# Shaping a minibinder against RuvC

The target is the crossover junction endodeoxyribonuclease RuvC from Bacillota.

Target sequence: MFDYYLDLSSTNSGVVLVGEKVIYITSWNFSKFKKKSKIKVEWQIEKMRYISTYINDFIKKYPPKSFTAEGIFIKKEFLASSETLMKVHGMVIEKFINYPIKYIPPANIKKNITGKGNASKELVRQNICKKLNIQGINYDEADALALMLTDKNLSEFQSLEKQIIYLEEKND

Starting binder sequence: MSLEEFSPEVREALERAIRMALRNLKRYKGFSKEEREEQLKFLLYFLFAGVQTRFLVDTIAEYAKRVVDRLVEKIRRE

In silico complex, binder last:
């Protein structure tokens, strides 16, 4: 069973799974989606189904125990416009509905990792790489690791550092 | 303005979303008032965005804001 730490996106999501003896780092690359319809509403629906199927298949391989994600700033106007990222979050939350769900504001993550609530993505990534003594992660994976370190104690992570495994993306 | 304005299917989904968000708050013992407010806002707005998408309805936004404001105010008065 895995604690899920997600930097959700409709294009490339950062994914960290914390198991009993392992920490998996990977990305969900949704940019492989190929639209079939020329009509915008129709291919947006196709994309949401693609993402949903992708995540369902992943969850079967890696059964969840909890879900933690980075929050976004929510303005009242966002519901009226039906933003794609809000739709992705809504879809994913429903898949984890029987498990604990936690959202962490971005400023809290940045402040915990760098000491600055308004830190750049590169500063966050550099701090993550330094704290974990790793390299070769993208921004989305760094953001997911930042979520994990903010939710869990850094001391807990250091006790697990030898168990970090990079999952390769699925190949067709 | 009220749940009766929605179809039975949409109404059930909205009620389920509220129950799910409140149940999740109970799973995290030790949340401060501020943390409960934050979690409630994230979960309800995201779950309501899911209902809007699933049922292709646009009229949820005003209901969503009213429900979130009421529940947040209740938390603040505890």
């Amino acid at each position: 069973m895995f604690d899920y730490y997600l930097d959700l996106s409709s294009t490339n999501s950062g994914v960290v799974l914390v198991g009993e003896k392992v920490i998996y780092i990977t990305s969900w690359n949704f940019s492989k989606f190929k639209k079939k319809s020329k009509i915008k509403v129709e291919w947006q629906i196709e994309k949401m189904r693609y993402i949903s199927t992708y995540i369902n298949d992943f969850i079967k391989k890696y059964p969840p125990k909890s879900f933690t994600a980075e929050g976004i700033f929510i303005k009242k106007e966002f519901l009226a416009s039906s933003e794609t990222l809000m739709k992705v979050h809504g879809m994913v939350i429903e898949k984890f509905i029987n498990y604990p769900i936690k959202y962490i504001p971005p400023a809290n993550i940045k402040k915990n990792i760098t000491g600055k609530g308004n830190a750049s993505k590169e500063l966050v990534r550099q701090n993550i790489c330094k704290k974990l003594n790793i390299q070769g992660i993208n921004y989305d994976e760094a953001d997911a690791l930042a979520l994990m370190l903010t939710d869990k104690n850094l001391s807990e992570f250091q006790s697990l550092e030898k168990q970090i495994i990079y999952l390769e993306e699925k190949n067709d | 303005m009220s749940l009766e304005e929605f179809s039975p299917e949409v109404r059930e989904a909205l009620e389920r979303a509220i129950r799910m968000a409140l149940r999740n708050l109970k799973r995290y013992k030790g949340f401060s008032k501020e943390e409960r407010e934050e979690q409630l806002k994230f979960l309800l707005y995201f779950l309501f965005a899911g209902v809007q998408t699933r049922f292709l309805v646009d009229t949820i936004a005003e209901y969503a804001k009213r429900v979130v404001d009421r529940l947040v105010e209740k938390i603040r008065r505890e």

All structures and binding effects described here are predicted by computation, and none is measured.

## Contacts with the target's strands

What does R27V+F42E+L43R do to the starting binder? R27, in helix 1, hydrogen-bonds to the backbone of target I97 and Y99 and touches P100. In helix 2, F42 rests on target G71, I74 and Y103, and L43 on I93 and I101.

The predicted effect is strongly negative, and no reliable binding arrangement emerges. Placing charges against a largely nonpolar surface is a plausible cause, though losing the arginine may also matter. The starting sequence remains the working design.

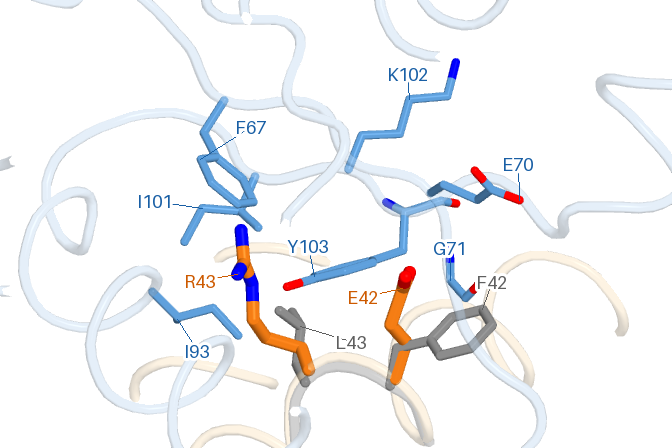
F42E and L43R, laid onto the earlier pose near target G71, I93, I101 and Y103, with old side chains gray, new ones orange and target residues blue. The close-ups each come from a single predicted structure, whose polar contacts are dashed; the text follows the consensus of the predictions, so the two can differ.

How does N24F+L43V+L47M fare? The binder's N24 hydrogen-bonds to the backbone of target I101, while L43 and L47 both lean on target I93.

This variant is predicted to bind much more weakly and is dropped. F24 touches target I97 and I101 but loses the hydrogen bond, V43 hardly reaches I93, and M47 keeps its contact. The lost bond and thinner packing could both contribute.

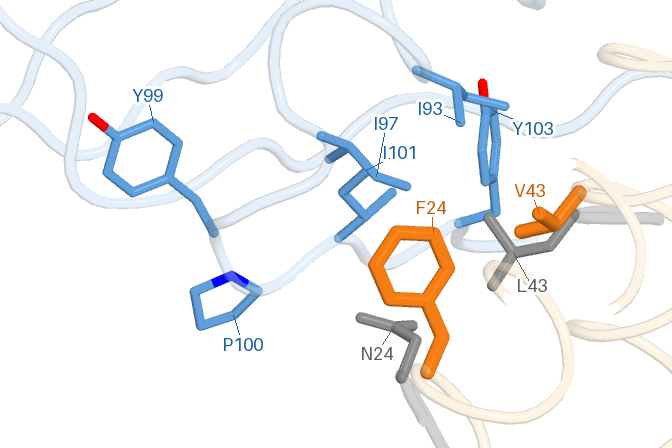
N24F and L43V near target I93, I97 and I101.

What happens with F42H alone? The binder's phenylalanine lies against target G71, I74 and Y103.

The modelled interface improves, and this becomes the working design. H42 keeps those contacts and adds a hydrogen bond to the backbone of target I72. Histidine probably suits this spot because its flat ring can both pack and satisfy an exposed backbone group.

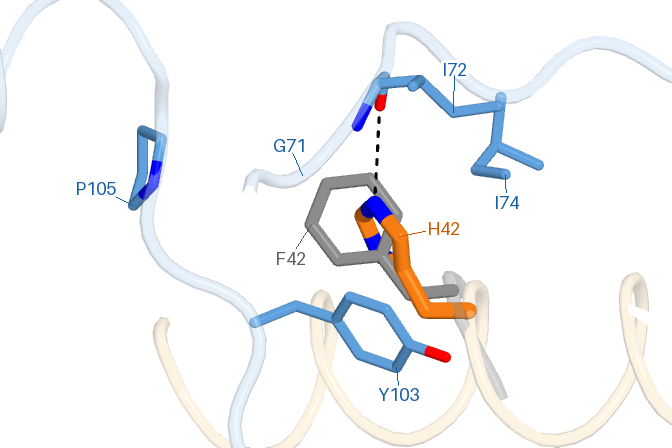
F42H among target G71, I72, I74 and Y103.

## The face of helix 2

The next step is Y45E, at a binder tyrosine that rests on target I74 and L79. What follows?

The variant is expected to be a weaker binder, so Y45 stays. E45 only grazes target M86, and the neighboring H42 loses contact with target I74. A short, charged side chain seems a poor cover for these hydrophobic loop residues.

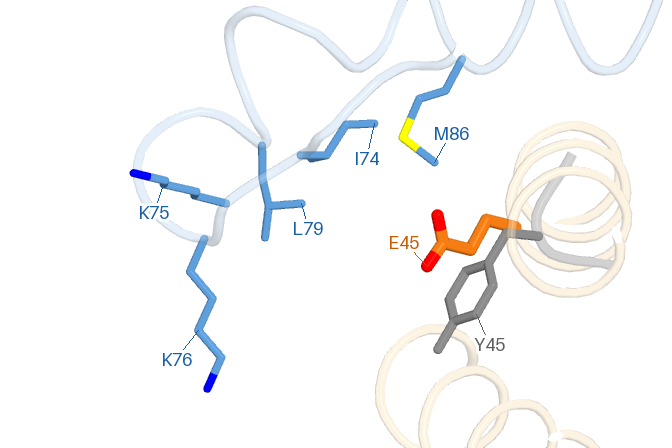
Y45E near target I74, L79 and M86.

What about F31Y+H42G+F46G? F31, in a binder loop, touches target K102. H42 holds its new backbone bond, and F46 nestles among target I72, M86, H89, I93 and Y103.

The modelled interface deteriorates sharply, and the mutations are discarded. Y31 still touches target K102, but both glycines make only faint contact. Removing the rings probably hollows out the center, and glycine also tends to destabilize a helix.

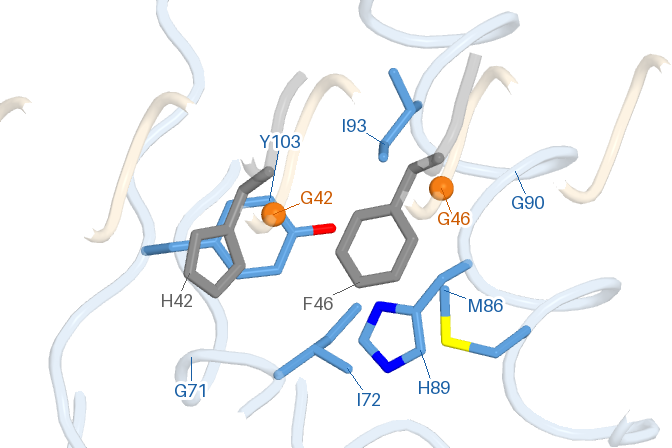
F46G and H42G facing target I72, M86, H89, I93 and Y103.

How does the binder respond to R27K+L43F+F46Q? R27 now hydrogen-bonds to the backbone of target N98, L43 meets target I93 and I101, and F46 fills its mostly hydrophobic pocket.

The variant is predicted to bind far more weakly and is rejected. With no dependable pose, the reason is conjecture: glutamine may be too polar for the pocket, and phenylalanine may crowd position 43.

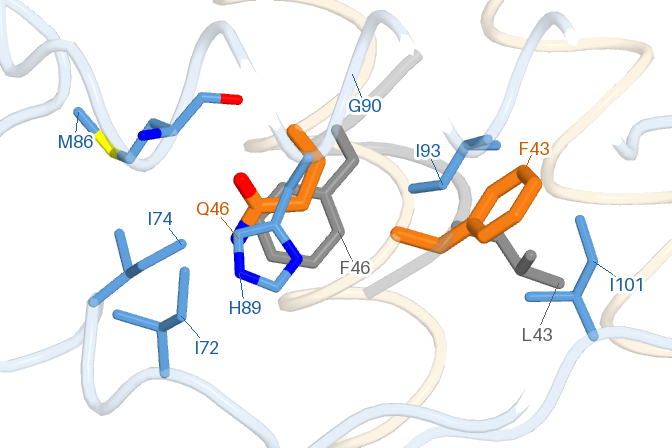
F46Q and L43F near target I72, M86, I93 and I101.

What comes of N24E+L47I+A49S? In the working design, N24 hydrogen-bonds to the backbone of target I97 and Y99, L47 touches target I93, E94 and I97, and A49 sits against target M86.

The predicted effect is heavily negative, so none is kept. E24 bonds to the backbone of target I101 instead, I47 no longer reaches I97, and S49 stays on M86. The binder's R16 and R23 even gain contacts, so these shifts do not readily explain so large a loss.

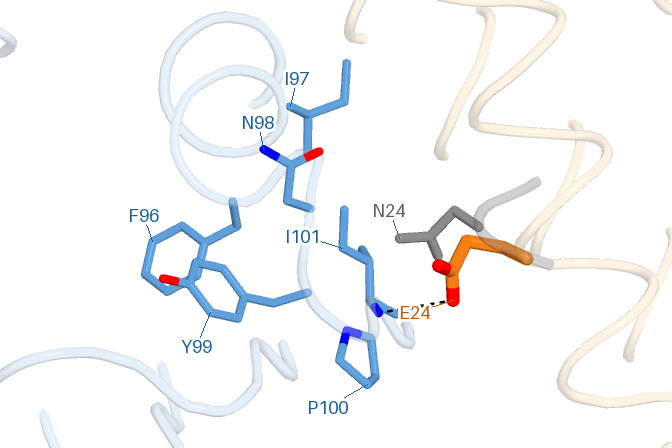
N24E beside target I97, Y99, P100 and I101.

What does G50P do? This glycine in helix 2 lies just within reach of target G90 and E94.

The proline variant is expected to be a much weaker binder and is set aside. P50 presses on target G90, while the binder's L47 loses target I97 and Q52 loses target L79. Proline lacks the amide hydrogen a helix needs, so it probably distorts the main binding helix.

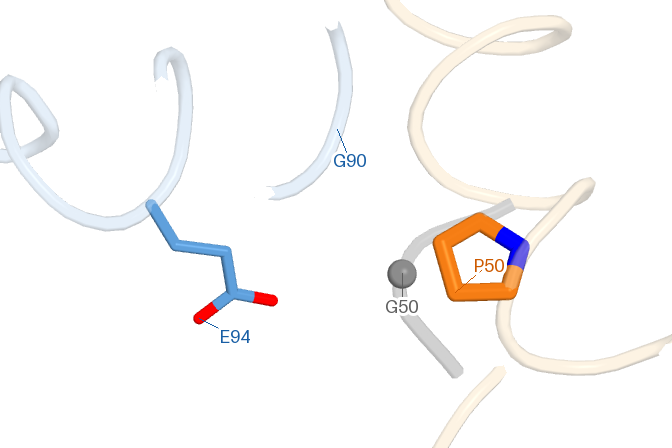
G50P opposite target G90 and E94.

And Q39W+F46I+A49I? The binder's Q39 touches target K102 and hydrogen-bonds to the backbone of Y103. F46 occupies the central pocket, with A49 beside it on target M86.

Predicted binding is far weaker, with no convincing pose, and the working design stands. Isoleucine may fill the pocket less well than a ring, and the bulkier residues at 39 and 49 may fit poorly, but their effects cannot be separated.

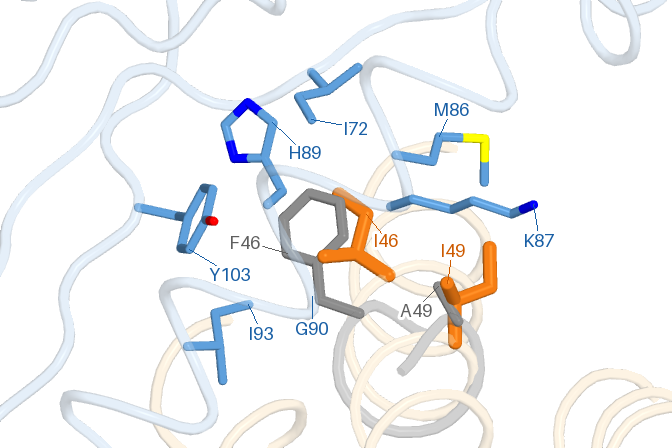
F46I and A49I near target I72, M86, H89 and I93.

How does E35Q+E38D+L47Y compare? Neither binder glutamate has a lasting target contact, whereas L47 lies on target I93, E94 and I97.

The variant is predicted to bind more tightly and becomes the working design. Y47 keeps the leucine's contacts and hydrogen-bonds to target E94, which also gains a salt bridge from the binder's R16, although N24 loses its bonds to target I97 and Y99. Q35 stays clear of the target and D38 merely brushes P105. Tyrosine, with a ring for the isoleucines and a hydroxyl for the glutamate, is the likeliest contributor, but it is not tested alone.

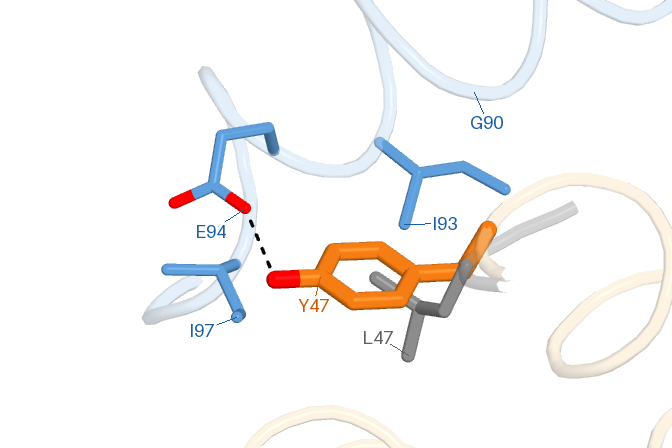
L47Y against target I93, E94 and I97.

What is the effect of R16V+Q39P+H42Y? The binder's R16 pairs with target E94 and touches I97, while Q39 and H42 bond to the backbone of target Y103 and I72, respectively.

The modelled interface deteriorates badly, and the variant is abandoned. The binder docks differently, with V16 away from the target, P39 grazing target K87, and Y42 on K87, G90 and M91. Losing these polar anchors together, with a proline added to the helix, probably undoes the original fit.

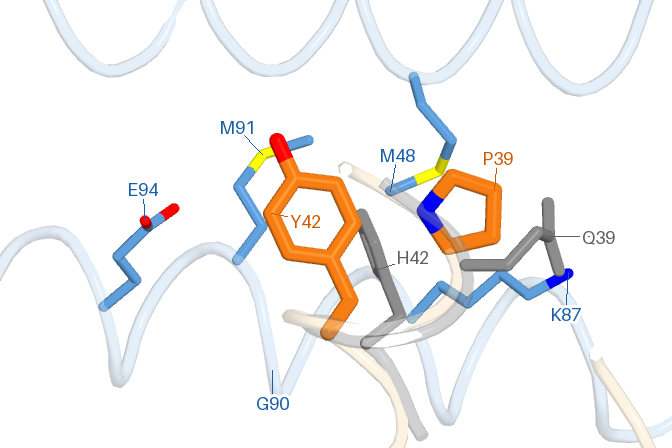
H42Y and Q39P near target K87, G90 and M91, with the old binder laid onto the new pose.

## The rim of the interface

Where does L40I+K41R+T53V lead? In helix 2, L40 makes no persistent contact, K41 skims target I74, and T53 touches target K87.

The predicted effect is positive, and all three mutations enter the working design. R41 lies along target I74 and K76, V53 reaches M48 as well as K87, and I40 remains out of contact. The binder's Y45 also gains a bond to the backbone of target K76. Broader packing at both edges may explain the gain, though no mutation is isolated.

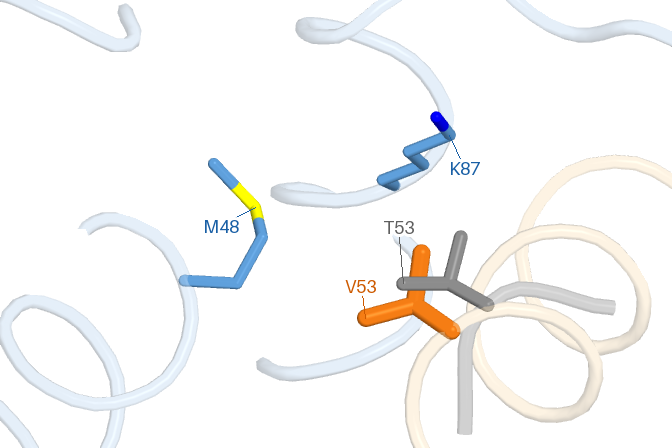
T53V beside target M48 and K87.

What does F31W+G50A+K65F bring? The binder's F31 touches target K102, G50 lightly meets target K87, G90 and M91, and K65, in helix 3, grazes target E77.

This combination is predicted to bind more weakly and is not retained. W31 keeps target K102, A50 meets G90, and F65 reaches K76 and L79. However, the binder's Y45 and Y47 lose their hydrogen bonds to target K76 and E94, which may outweigh the added packing.

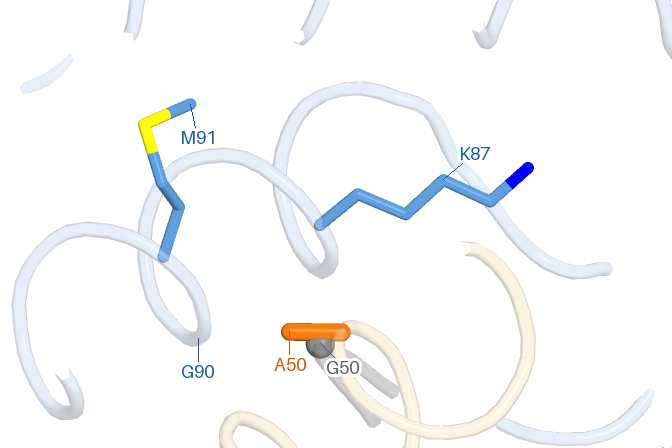
G50A facing target K87, G90 and M91.

How about R27N+A49Q+L56Y? R27 rests on target P100, A49 on M86 and K87, and L56, in a binder loop, on I45.

The result is expected to be a weaker binder, so the working design is unchanged. Q49 hydrogen-bonds to target K87 and the backbone of F78 and L79, but N27 scarcely reaches P100 and Y56 loses I45. The binder's R41 and F46 also let go of target I74. The new bonds apparently fail to repay the lost packing.

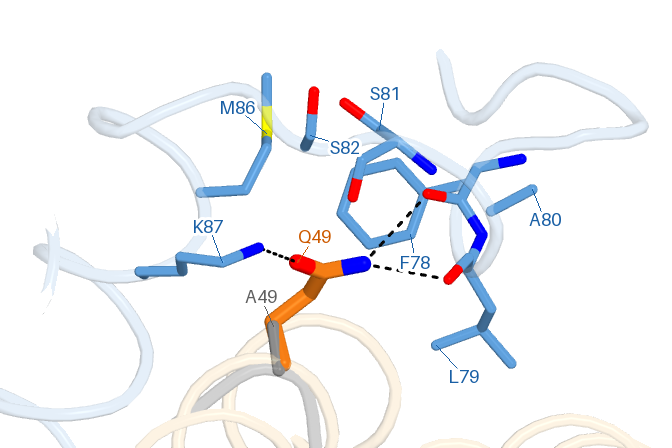
A49Q among target F78, L79, M86 and K87.

What happens with D58Y? This aspartate in a binder loop only brushes target A80.

The predicted effect is roughly neutral, and D58 is retained. Y58 makes similarly slight contact with target K87, so the position probably lies too far out to matter much.

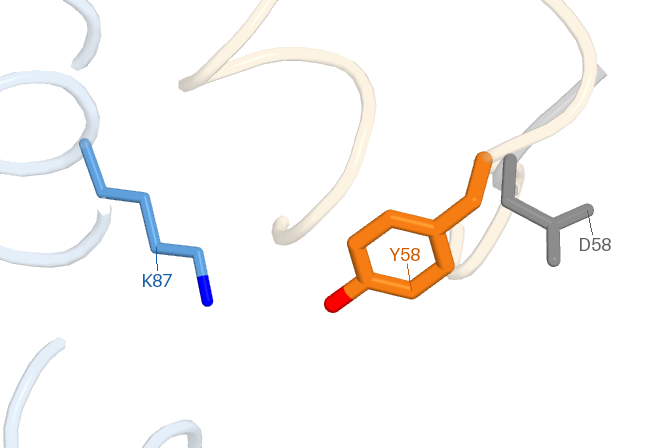
D58Y near target K87.

How does Y45M+G50A+K65F perform? The binder's Y45 now lies along target I74, K76, E77 and F78, bonding to the backbone of K76 and F78. G50 and K65 have only glancing contacts.

Predicted binding is about the same, and the mutations are not adopted. M45 loses the hydrogen bonds but, unlike the earlier glutamate, keeps target I74 and also rests on M86. A50 meets target G90, while F65 spreads over I74, K75, K76 and L79, perhaps making up for the tyrosine.

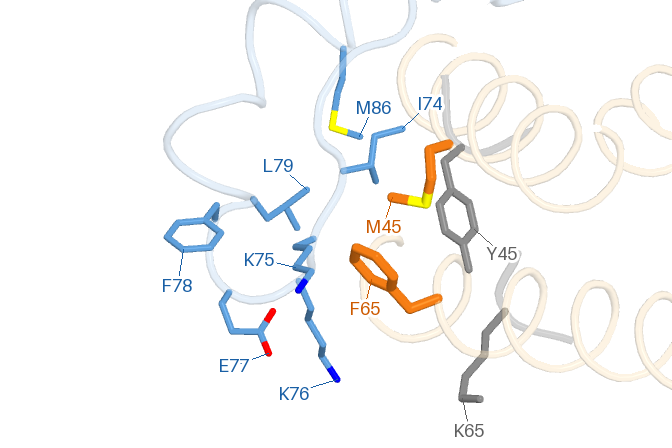
Y45M and K65F around target I74, K75, K76, L79 and M86.

What results from R27I+Q52F+K65R? The binder's R27 touches target P100, Q52 lies on F78 and bonds to the backbone of A80, and K65 skims E77.

The predicted effect is severely negative, and the variant is dropped. No trustworthy pose is available to explain it, though phenylalanine cannot make glutamine's side-chain hydrogen bond.

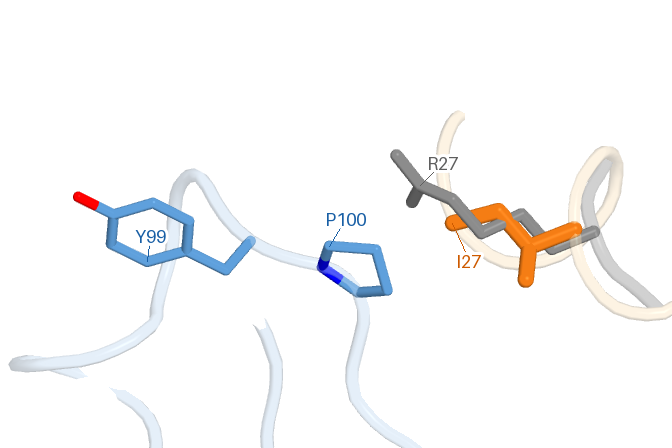
R27I beside target Y99 and P100.

## The whole interface

The best design carries E35Q+E38D+L40I+K41R+F42H+L47Y+T53V. It has a confidently modelled interface and is predicted to bind far more tightly than the starting sequence.

Final binder sequence: MSLEEFSPEVREALERAIRMALRNLKRYKGFSKEQREDQIRHLLYFYFAGVQVRFLVDTIAEYAKRVVDRLVEKIRRE

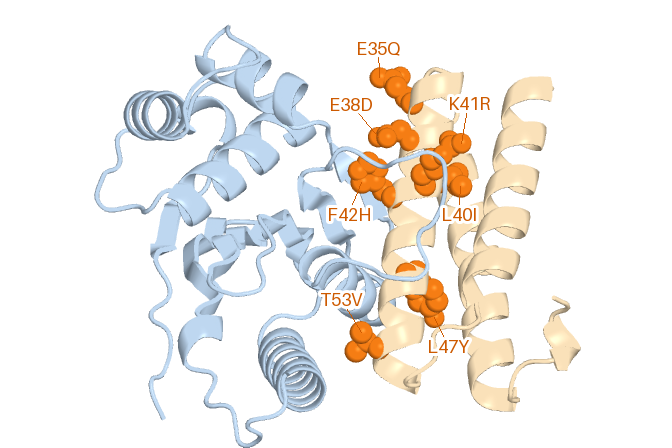
The final complex, with the target pale blue, the binder pale orange and side chains that differ from the start as orange spheres.

The predictions favor an unbroken binder helix 2 with a hydrophobic center: phenylalanine at 46 among target I72, M86, H89, I93 and Y103, flanked by leucine at 43 and a small residue at 49. Around it they favor side chains that both pack and hydrogen-bond. These are histidine at 42 for the backbone of target I72, glutamine at 39 and 52 for that of Y103 and A80, and tyrosine at 47 for E94. Position 45 suits tyrosine, although methionine is tolerated alongside G50A+K65F.

At the edges, the favored design uses R16 to pair with target E94, N24 to bond to the backbone of I101, R27 to cover P100, R41 to lie along I74 and K76, and V53 to reach M48. Many of these preferences rest on combined mutations and remain tentative. The predictions argue against proline or new glycines in helix 2, charges at 42, 43 or 45, and giving up the ring at 46.